Antibody variants against an HPt domain-containing protein

The target was an HPt (histidine phosphotransfer) domain-containing protein from Hyphomicrobiales.

Target sequence: MALPQQASMAFALPGGETSKPSRKRPIDLVHLTRETFGNRALETEILSLFSRQICTIVDRLGQANVDERVRLAKSLKGSARAVGAFRVADIAESIEQSPGNAKLVNELRPEIIDVRDYIAAITR

Its site was mostly helical, and the binder was an antibody Fv, numbered here sequentially along each chain.

Starting design: VH: QVQLVQSGAEVKKPGSSVKVSCKASGYTFTRYAINWVRQAPGQGLEYLGIIRPRNGRTNYNEKFKGRVTITADKSTSTAYMELSSLRSEDTAVYYCARNHPLKAFAWLDIGVWGQGTMVTVSS VL: DVVMTQSPLSLPVTLGQPASISCRSSQSLVGSNGNDYFYWFQQRPGQSPRRLIYQALFQYSGVPDRFSGSGSGTDFTLKISRVEAEDVGVYYCMQNYQSPLTFGQGTKLEIK

In silico complex, binder last:
Amino acid sequence: MALPQQASMAFALPGGETSKPSRKRPIDLVHLTRETFGNRALETEILSLFSRQICTIVDRLGQANVDERVRLAKSLKGSARAVGAFRVADIAESIEQSPGNAKLVNELRPEIIDVRDYIAAITR
Amino acid sequence: QVQLVQSGAEVKKPGSSVKVSCKASGYTFTRYAINWVRQAPGQGLEYLGIIRPRNGRTNYNEKFKGRVTITADKSTSTAYMELSSLRSEDTAVYYCARNHPLKAFAWLDIGVWGQGTMVTVSS
Amino acid sequence: DVVMTQSPLSLPVTLGQPASISCRSSQSLVGSNGNDYFYWFQQRPGQSPRRLIYQALFQYSGVPDRFSGSGSGTDFTLKISRVEAEDVGVYYCMQNYQSPLTFGQGTKLEIK
């Protein structure tokens, strides 16, 4: 593994025109399809891993101290943006900036449910 | 359906070379990197290097000091690892492993491994 | 090179009991994005290594919930809440923070 620009550097293309992020659905599928170059098997793998990851992060956020919340929120924000879960990414950013605000973790839970339900619907 | 199928076991004399193949199927070969890792009998895992088949770029573990050469053939979707000047301590199972191709999904790291190729170096 | 040190190296466990494996890195593995470039692998007898945990915390698809990862920076832990017979094997930690990729020595988990 080449360090630390992340493994994807070898396959980085010059950006084509990026679409504007959409928050209309729990996941912006146009974004995800673009990032995976239409590879359906890769999309399914990413969606499955993301679905499990967001559940793990929400559980840990409830138990985390302030420093851990910032780190977990940064991680969630990055993964959510990569997948196209921009509503989740927005809340993660708010948690990162206000890690003492437990209300934001509670706001995250319904979005997690929406994402999981959406992933289940589109991967049948 | 994603598979990495490696070449069969080899028995080699000290001082010779071995070339292990790793044929990929079930995905677009040029979009993923291939790592090579080995495991001596009863020992842990040791990293050899990586190739990006799209452009042939490699990065090697310095421990092998130019003894390792990793290549890829896009037309056959096959990666190769060649280790030269073999010694008895090079006796190991050699694995290829696929890595995630995209910066945005680098957190999906090494996911698919070949079945391994036993290379035995003996006099 | 980043040195990855596992303990214990041998872990006999009674079936149904918890198990815990530690791994320490010689330097912090936390990237600027808050992620730990730290991973756990399982190798059952006679098989290729298989992925368990990515970024210190998250299970790969198909990994049972009894496996969990924790820790950050330099200190990481893999836990198995209730060991099953199929969990026998060697567990490795790995870092991909910097080249070359390096692994811990392995922890052999056995049923007593």

At the start, heavy CDR3 covered a largely nonpolar patch that included target F37, L42, I46, L49 and A82. The light chain met a more polar surface, including target E45, R52, Q53, R60, R71 and S75. All structures and binding effects described here were computed, and none was measured.

Trial 1 made heavy R54->W/A104->H/L108->V, and this form was predicted to perform far worse against the target than the starting design. Heavy L108 had rested against target I46 and L49, while the other two residues only grazed the target. The variant could not be placed reliably. A shorter valine may have left the nonpolar patch poorly filled, but the three effects could not be separated.

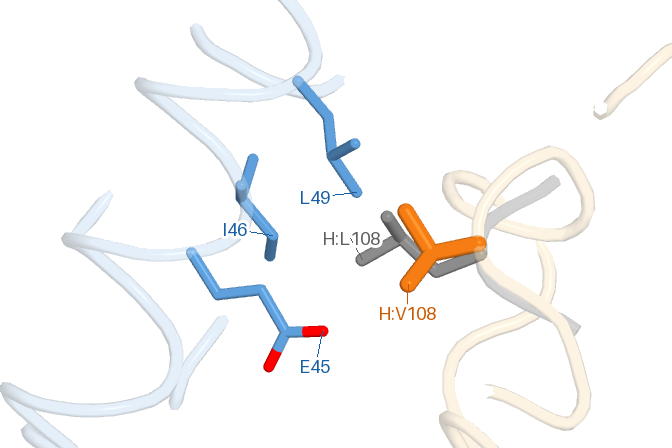
Heavy L108->V near target E45, I46 and L49, with the old side chain gray, the new one orange and the target blue. These views use one predicted model apiece and draw its polar contacts as dashes; the description keeps to bonds found in a majority of the models.

In trial 2, following light Y37->D/Y54->D/F58->L, the target was expected to be bound less well than by the starting design. Light F58 had lain across target Q53, T56 and I57, light Y54 had brushed target L49 and Q53, and light Y37 had no stable partner. No dependable pose emerged. Removing three aromatic rings plausibly cost both packing surface and support for the loops.

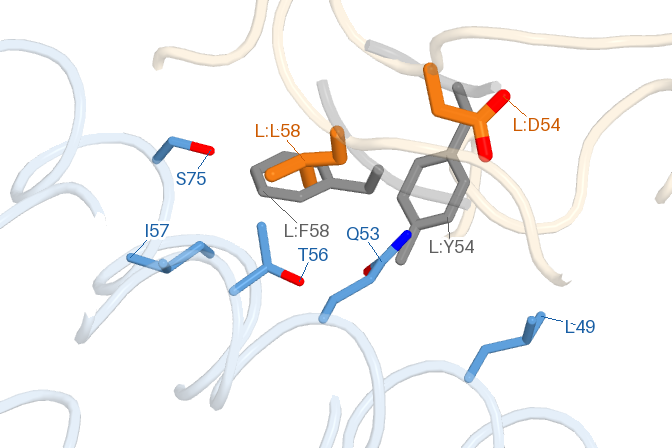
Light F58->L/Y54->D with target L49, Q53, T56, I57 and S75.

For trial 3, light D36->P, the predicted change in binding was a large decrease. The aspartate had formed a salt bridge with target R71, and the variant's pose was uncertain. Proline removes the charge and also restricts the backbone, so either the missing ion pair or a distorted light CDR1 could have been responsible.

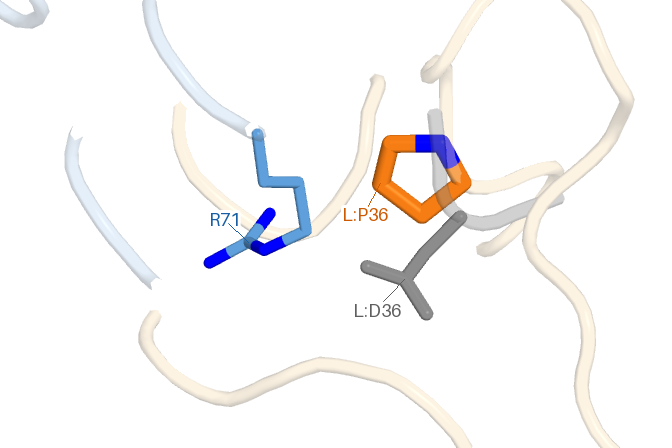
Light D36->P, laid onto the earlier pose, beside target R71.

Trial 4 made heavy I110->F, and this form performed far better than the starting design in the prediction. Neither side chain at this CDR3 position kept contact with the target. Elsewhere, heavy Y32 gained a hydrogen bond to target N39 and heavy L108 reached target L42, while heavy R31 left target F37. The larger ring may have settled the loop and positioned its neighbors. This variant became the current lead.

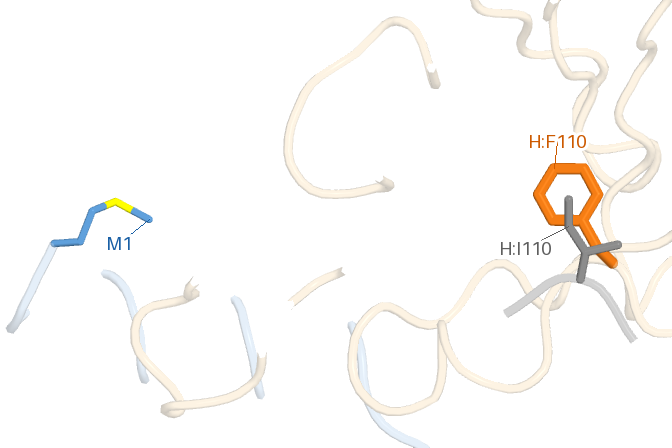
Heavy I110->F with target M1.

In trial 5, following heavy D109->A, the target was predicted to be bound better than by the current lead. Again neither residue had a lasting target contact, and the loss of packing between heavy W107 and target I46 did not explain the gain. Removing a carboxylate beside the loop's hydrophobic residues may have made them easier to bury. The mutation was carried forward.

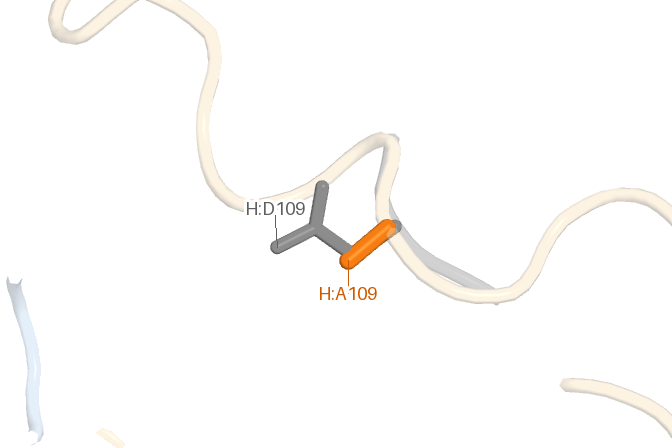
Heavy D109->A, with the old binder laid onto the new pose and no target residue close enough to draw.

For trial 6, heavy H100->E, computed binding fell sharply. Both side chains lay against target L42, but the pose moved, light F58 came away from target T56 and I57, and light S72 lost its hydrogen bond to target R71. A negative charge was probably a poor neighbor for leucine, which offers nothing to replace the water that a carboxylate sheds on burial. The histidine stayed.

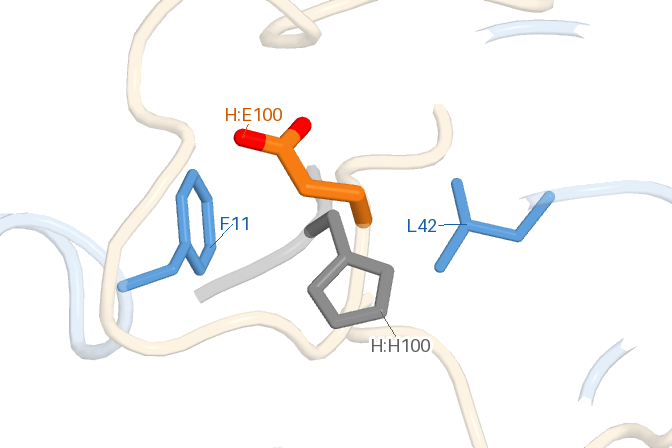
Heavy H100->E with target F11 and L42.

Trial 7 made light N33->D, a form modelled as on a par with the current lead. Both residues only skimmed target K74 and S75. An acid near a lysine might seem attractive, but no salt bridge formed, and the mutation was not kept.

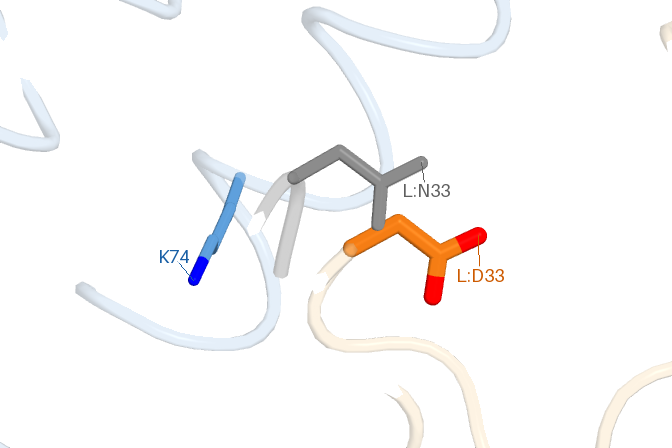
Light N33->D beside target K74.

In trial 8, following heavy N59->F/K103->R and light Y97->R, the target was expected to be bound about as well as before. The two heavy positions had lacked stable contacts, but now heavy R103 leaned on target S8 and heavy F59 grazed target Q5. Light R97 brushed target A2 as well as L3, which the tyrosine had also brushed. These contacts with the target's N-terminal stretch brought no net benefit, and the current lead stood.

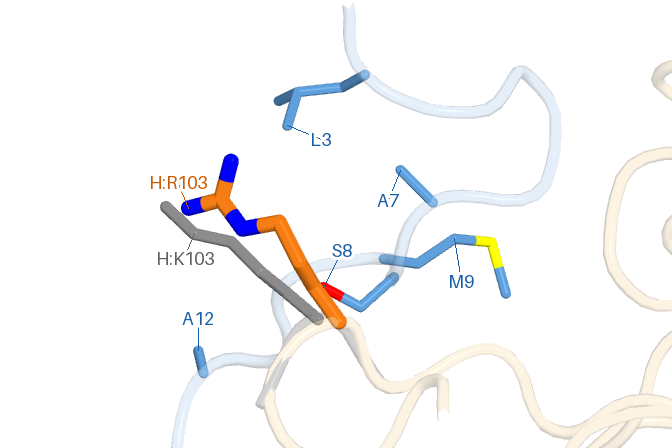
Heavy K103->R with target L3, A7, S8, M9 and A12.

For trial 9, heavy N99->L, the predicted change was a decrease in binding. Neither residue held a target contact, so the interface offered no explanation. Asparagine at the base of CDR3 may have supported the loop through hydrogen bonds that a leucine side chain cannot make. It was retained.

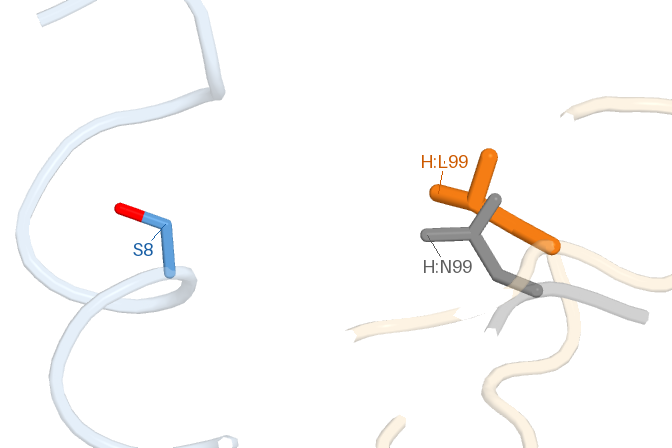
Heavy N99->L with target S8.

Trial 10 made heavy R52->Y, and its predicted performance was level with the current lead. Where arginine had no regular partner, tyrosine hydrogen-bonded to the backbone of target A7 and lay against target M9. Extra contacts near the N-terminus again seemed to be worth little, perhaps because that stretch was flexible. The mutation was set aside.

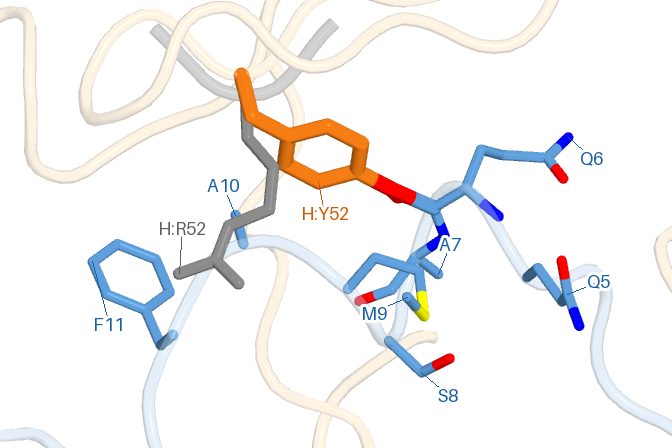
Heavy R52->Y with target residues Q5 through F11.

In trial 11, following heavy A104->H, the target was predicted to be bound about as well as by the current lead. Alanine had only brushed target E35 and A82, whereas histidine hydrogen-bonded to E35. The pose shifted, bringing heavy Y32 onto target L42 and heavy F105 onto target V83, but breaking the hydrogen bond from light S72 to target R71. Gains and losses apparently cancelled, and the mutation was not kept. Its tolerance here suggested that the other mutations contributed to the loss in trial 1, although the background differed.

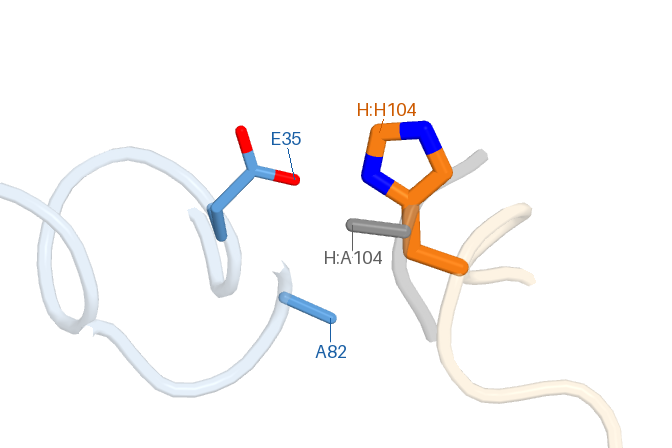
Heavy A104->H with target E35 and A82.

For trial 12, heavy P101->E with light V30->L/S32->R, computed binding increased. Light L30 packed against target R71, which valine had scarcely reached. Light R32, like the serine, only grazed target K74, and heavy position 101 had no lasting contact before or after. Heavy F105 also gained target V83, and light N33 formed a backbone-to-backbone hydrogen bond with target S75. The longer leucine may have suited the aliphatic stem of the target's arginine, and removing proline may have relaxed heavy CDR3, but no mutation could be credited alone. All three entered the current lead.

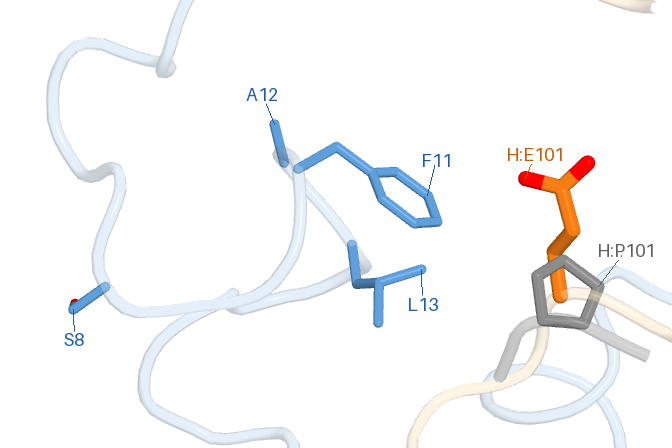
Heavy P101->E with target S8, F11, A12 and L13.

Trial 13 made light Y60->F, a form predicted to perform much like the current lead. Tyrosine had made a backbone hydrogen bond with target R52, while phenylalanine, in a shifted pose, only lightly touched target L49 and R52. The hydroxyl therefore seemed dispensable, but the mutation was not adopted.

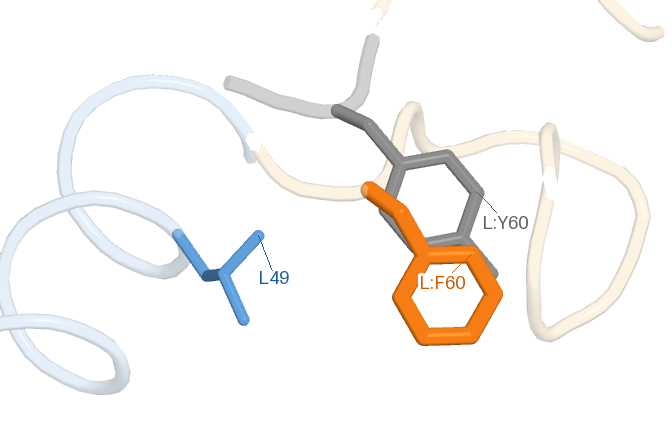
Light Y60->F beside target L49.

In trial 14, following heavy R57->N and light R32->S/N33->D, the target was expected to be bound about equally well. Although the pose moved, heavy position 57 still lacked a stable partner, light position 32 still skimmed target K74, and light D33 kept the bond to target S75, which needed only backbone atoms. The return to serine suggested that light R32 had not been essential in trial 12, though it was not tested alone. The current lead was unchanged.

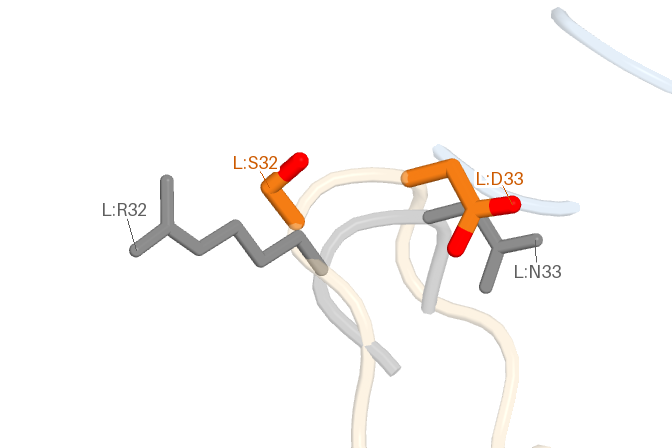
Light R32->S/N33->D, with no target residue close enough to draw.

For trial 15, light Q59->L, there was essentially no change in predicted binding. Both side chains rested on target R52, which suggested that this contact depended more on a chain of suitable size than on the amide. Glutamine stayed.

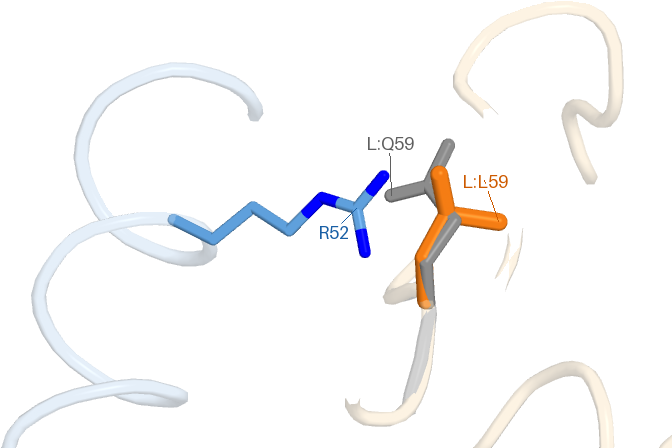
Light Q59->L beside target R52, with the old binder laid onto the new pose.

Trial 16 made light L30->W/Y54->F/Q59->Y, and this form was predicted to perform far worse than the current lead. Light position 30 moved from target R71 to K74, light F54 lacked the hydroxyl for the former hydrogen bond to target Q53, and light Y59 only grazed target R52 and R60 where glutamine had packed against R52. In the shifted pose, heavy F105 gained target E35 and heavy W107 gained target S79 and V83. However, heavy L102 left target L42, and target S75 lost both its backbone bond to light N33 and its packing with light N35. Added bulk and the missing hydroxyl may together have unseated the light chain, but their shares were unknown.

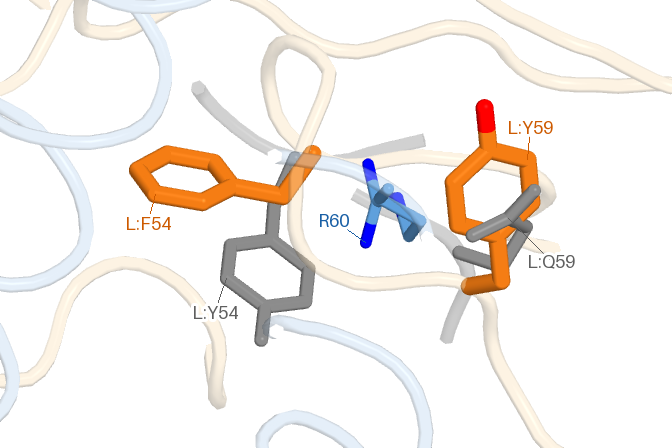
Light Y54->F/Q59->Y with target R60, the old binder laid onto the new pose.

The best design overall was that of trial 12, which carried heavy P101->E/D109->A/I110->F and light V30->L/S32->R. It was predicted to bind far better than the start, and its interface was modelled with confidence.

Final design: VH: QVQLVQSGAEVKKPGSSVKVSCKASGYTFTRYAINWVRQAPGQGLEYLGIIRPRNGRTNYNEKFKGRVTITADKSTSTAYMELSSLRSEDTAVYYCARNHELKAFAWLAFGVWGQGTMVTVSS VL: DVVMTQSPLSLPVTLGQPASISCRSSQSLLGRNGNDYFYWFQQRPGQSPRRLIYQALFQYSGVPDRFSGSGSGTDFTLKISRVEAEDVGVYYCMQNYQSPLTFGQGTKLEIK

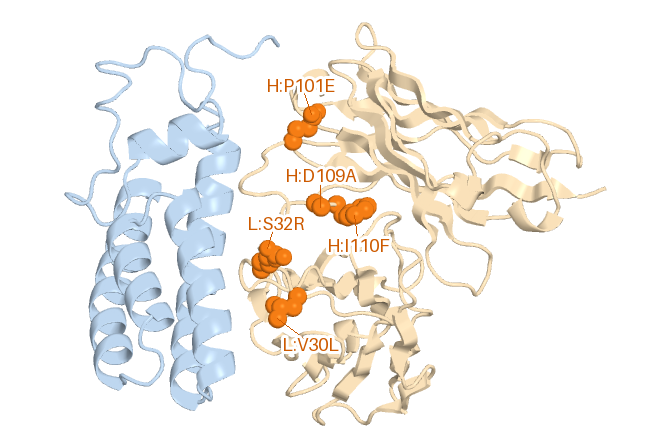
The final complex, with the target pale blue, the binder pale orange and side chains that differ from the start as orange spheres.

On the target's nonpolar patch, the predictions favored a hydrophobic heavy CDR3. Heavy L102 covered target T36, F37 and L42, heavy F105 covered target I46, A82 and V83, and heavy W107 and L108 met target L49 and I46 respectively, while heavy Y32 bonded to target N39. Supporting positions mattered too. In the heavy chain, phenylalanine was preferred to isoleucine at 110, alanine to aspartate at 109, and asparagine to leucine at 99.

On the polar surface, the favored design paired light R51 with target E45 and light D65 with target R52. Light N35, Y54 and S72 supplied hydrogen bonds to target S75, Q53 and R71 respectively. It also had an aromatic ring at light 58 over target Q53, T56 and I57, leucine at light 30 against target R71, and a medium-sized side chain at light 59.

The predictions argued against acids at heavy 100 and 109 and against proline at light 36. Less certainly, since the mutations came in groups, they argued against shortening heavy L108, stripping the light chain's aromatic rings, or combining large rings at light 30 and 59 with loss of the light Y54 hydroxyl. Extra contacts with the target's N-terminal stretch offered no predicted advantage.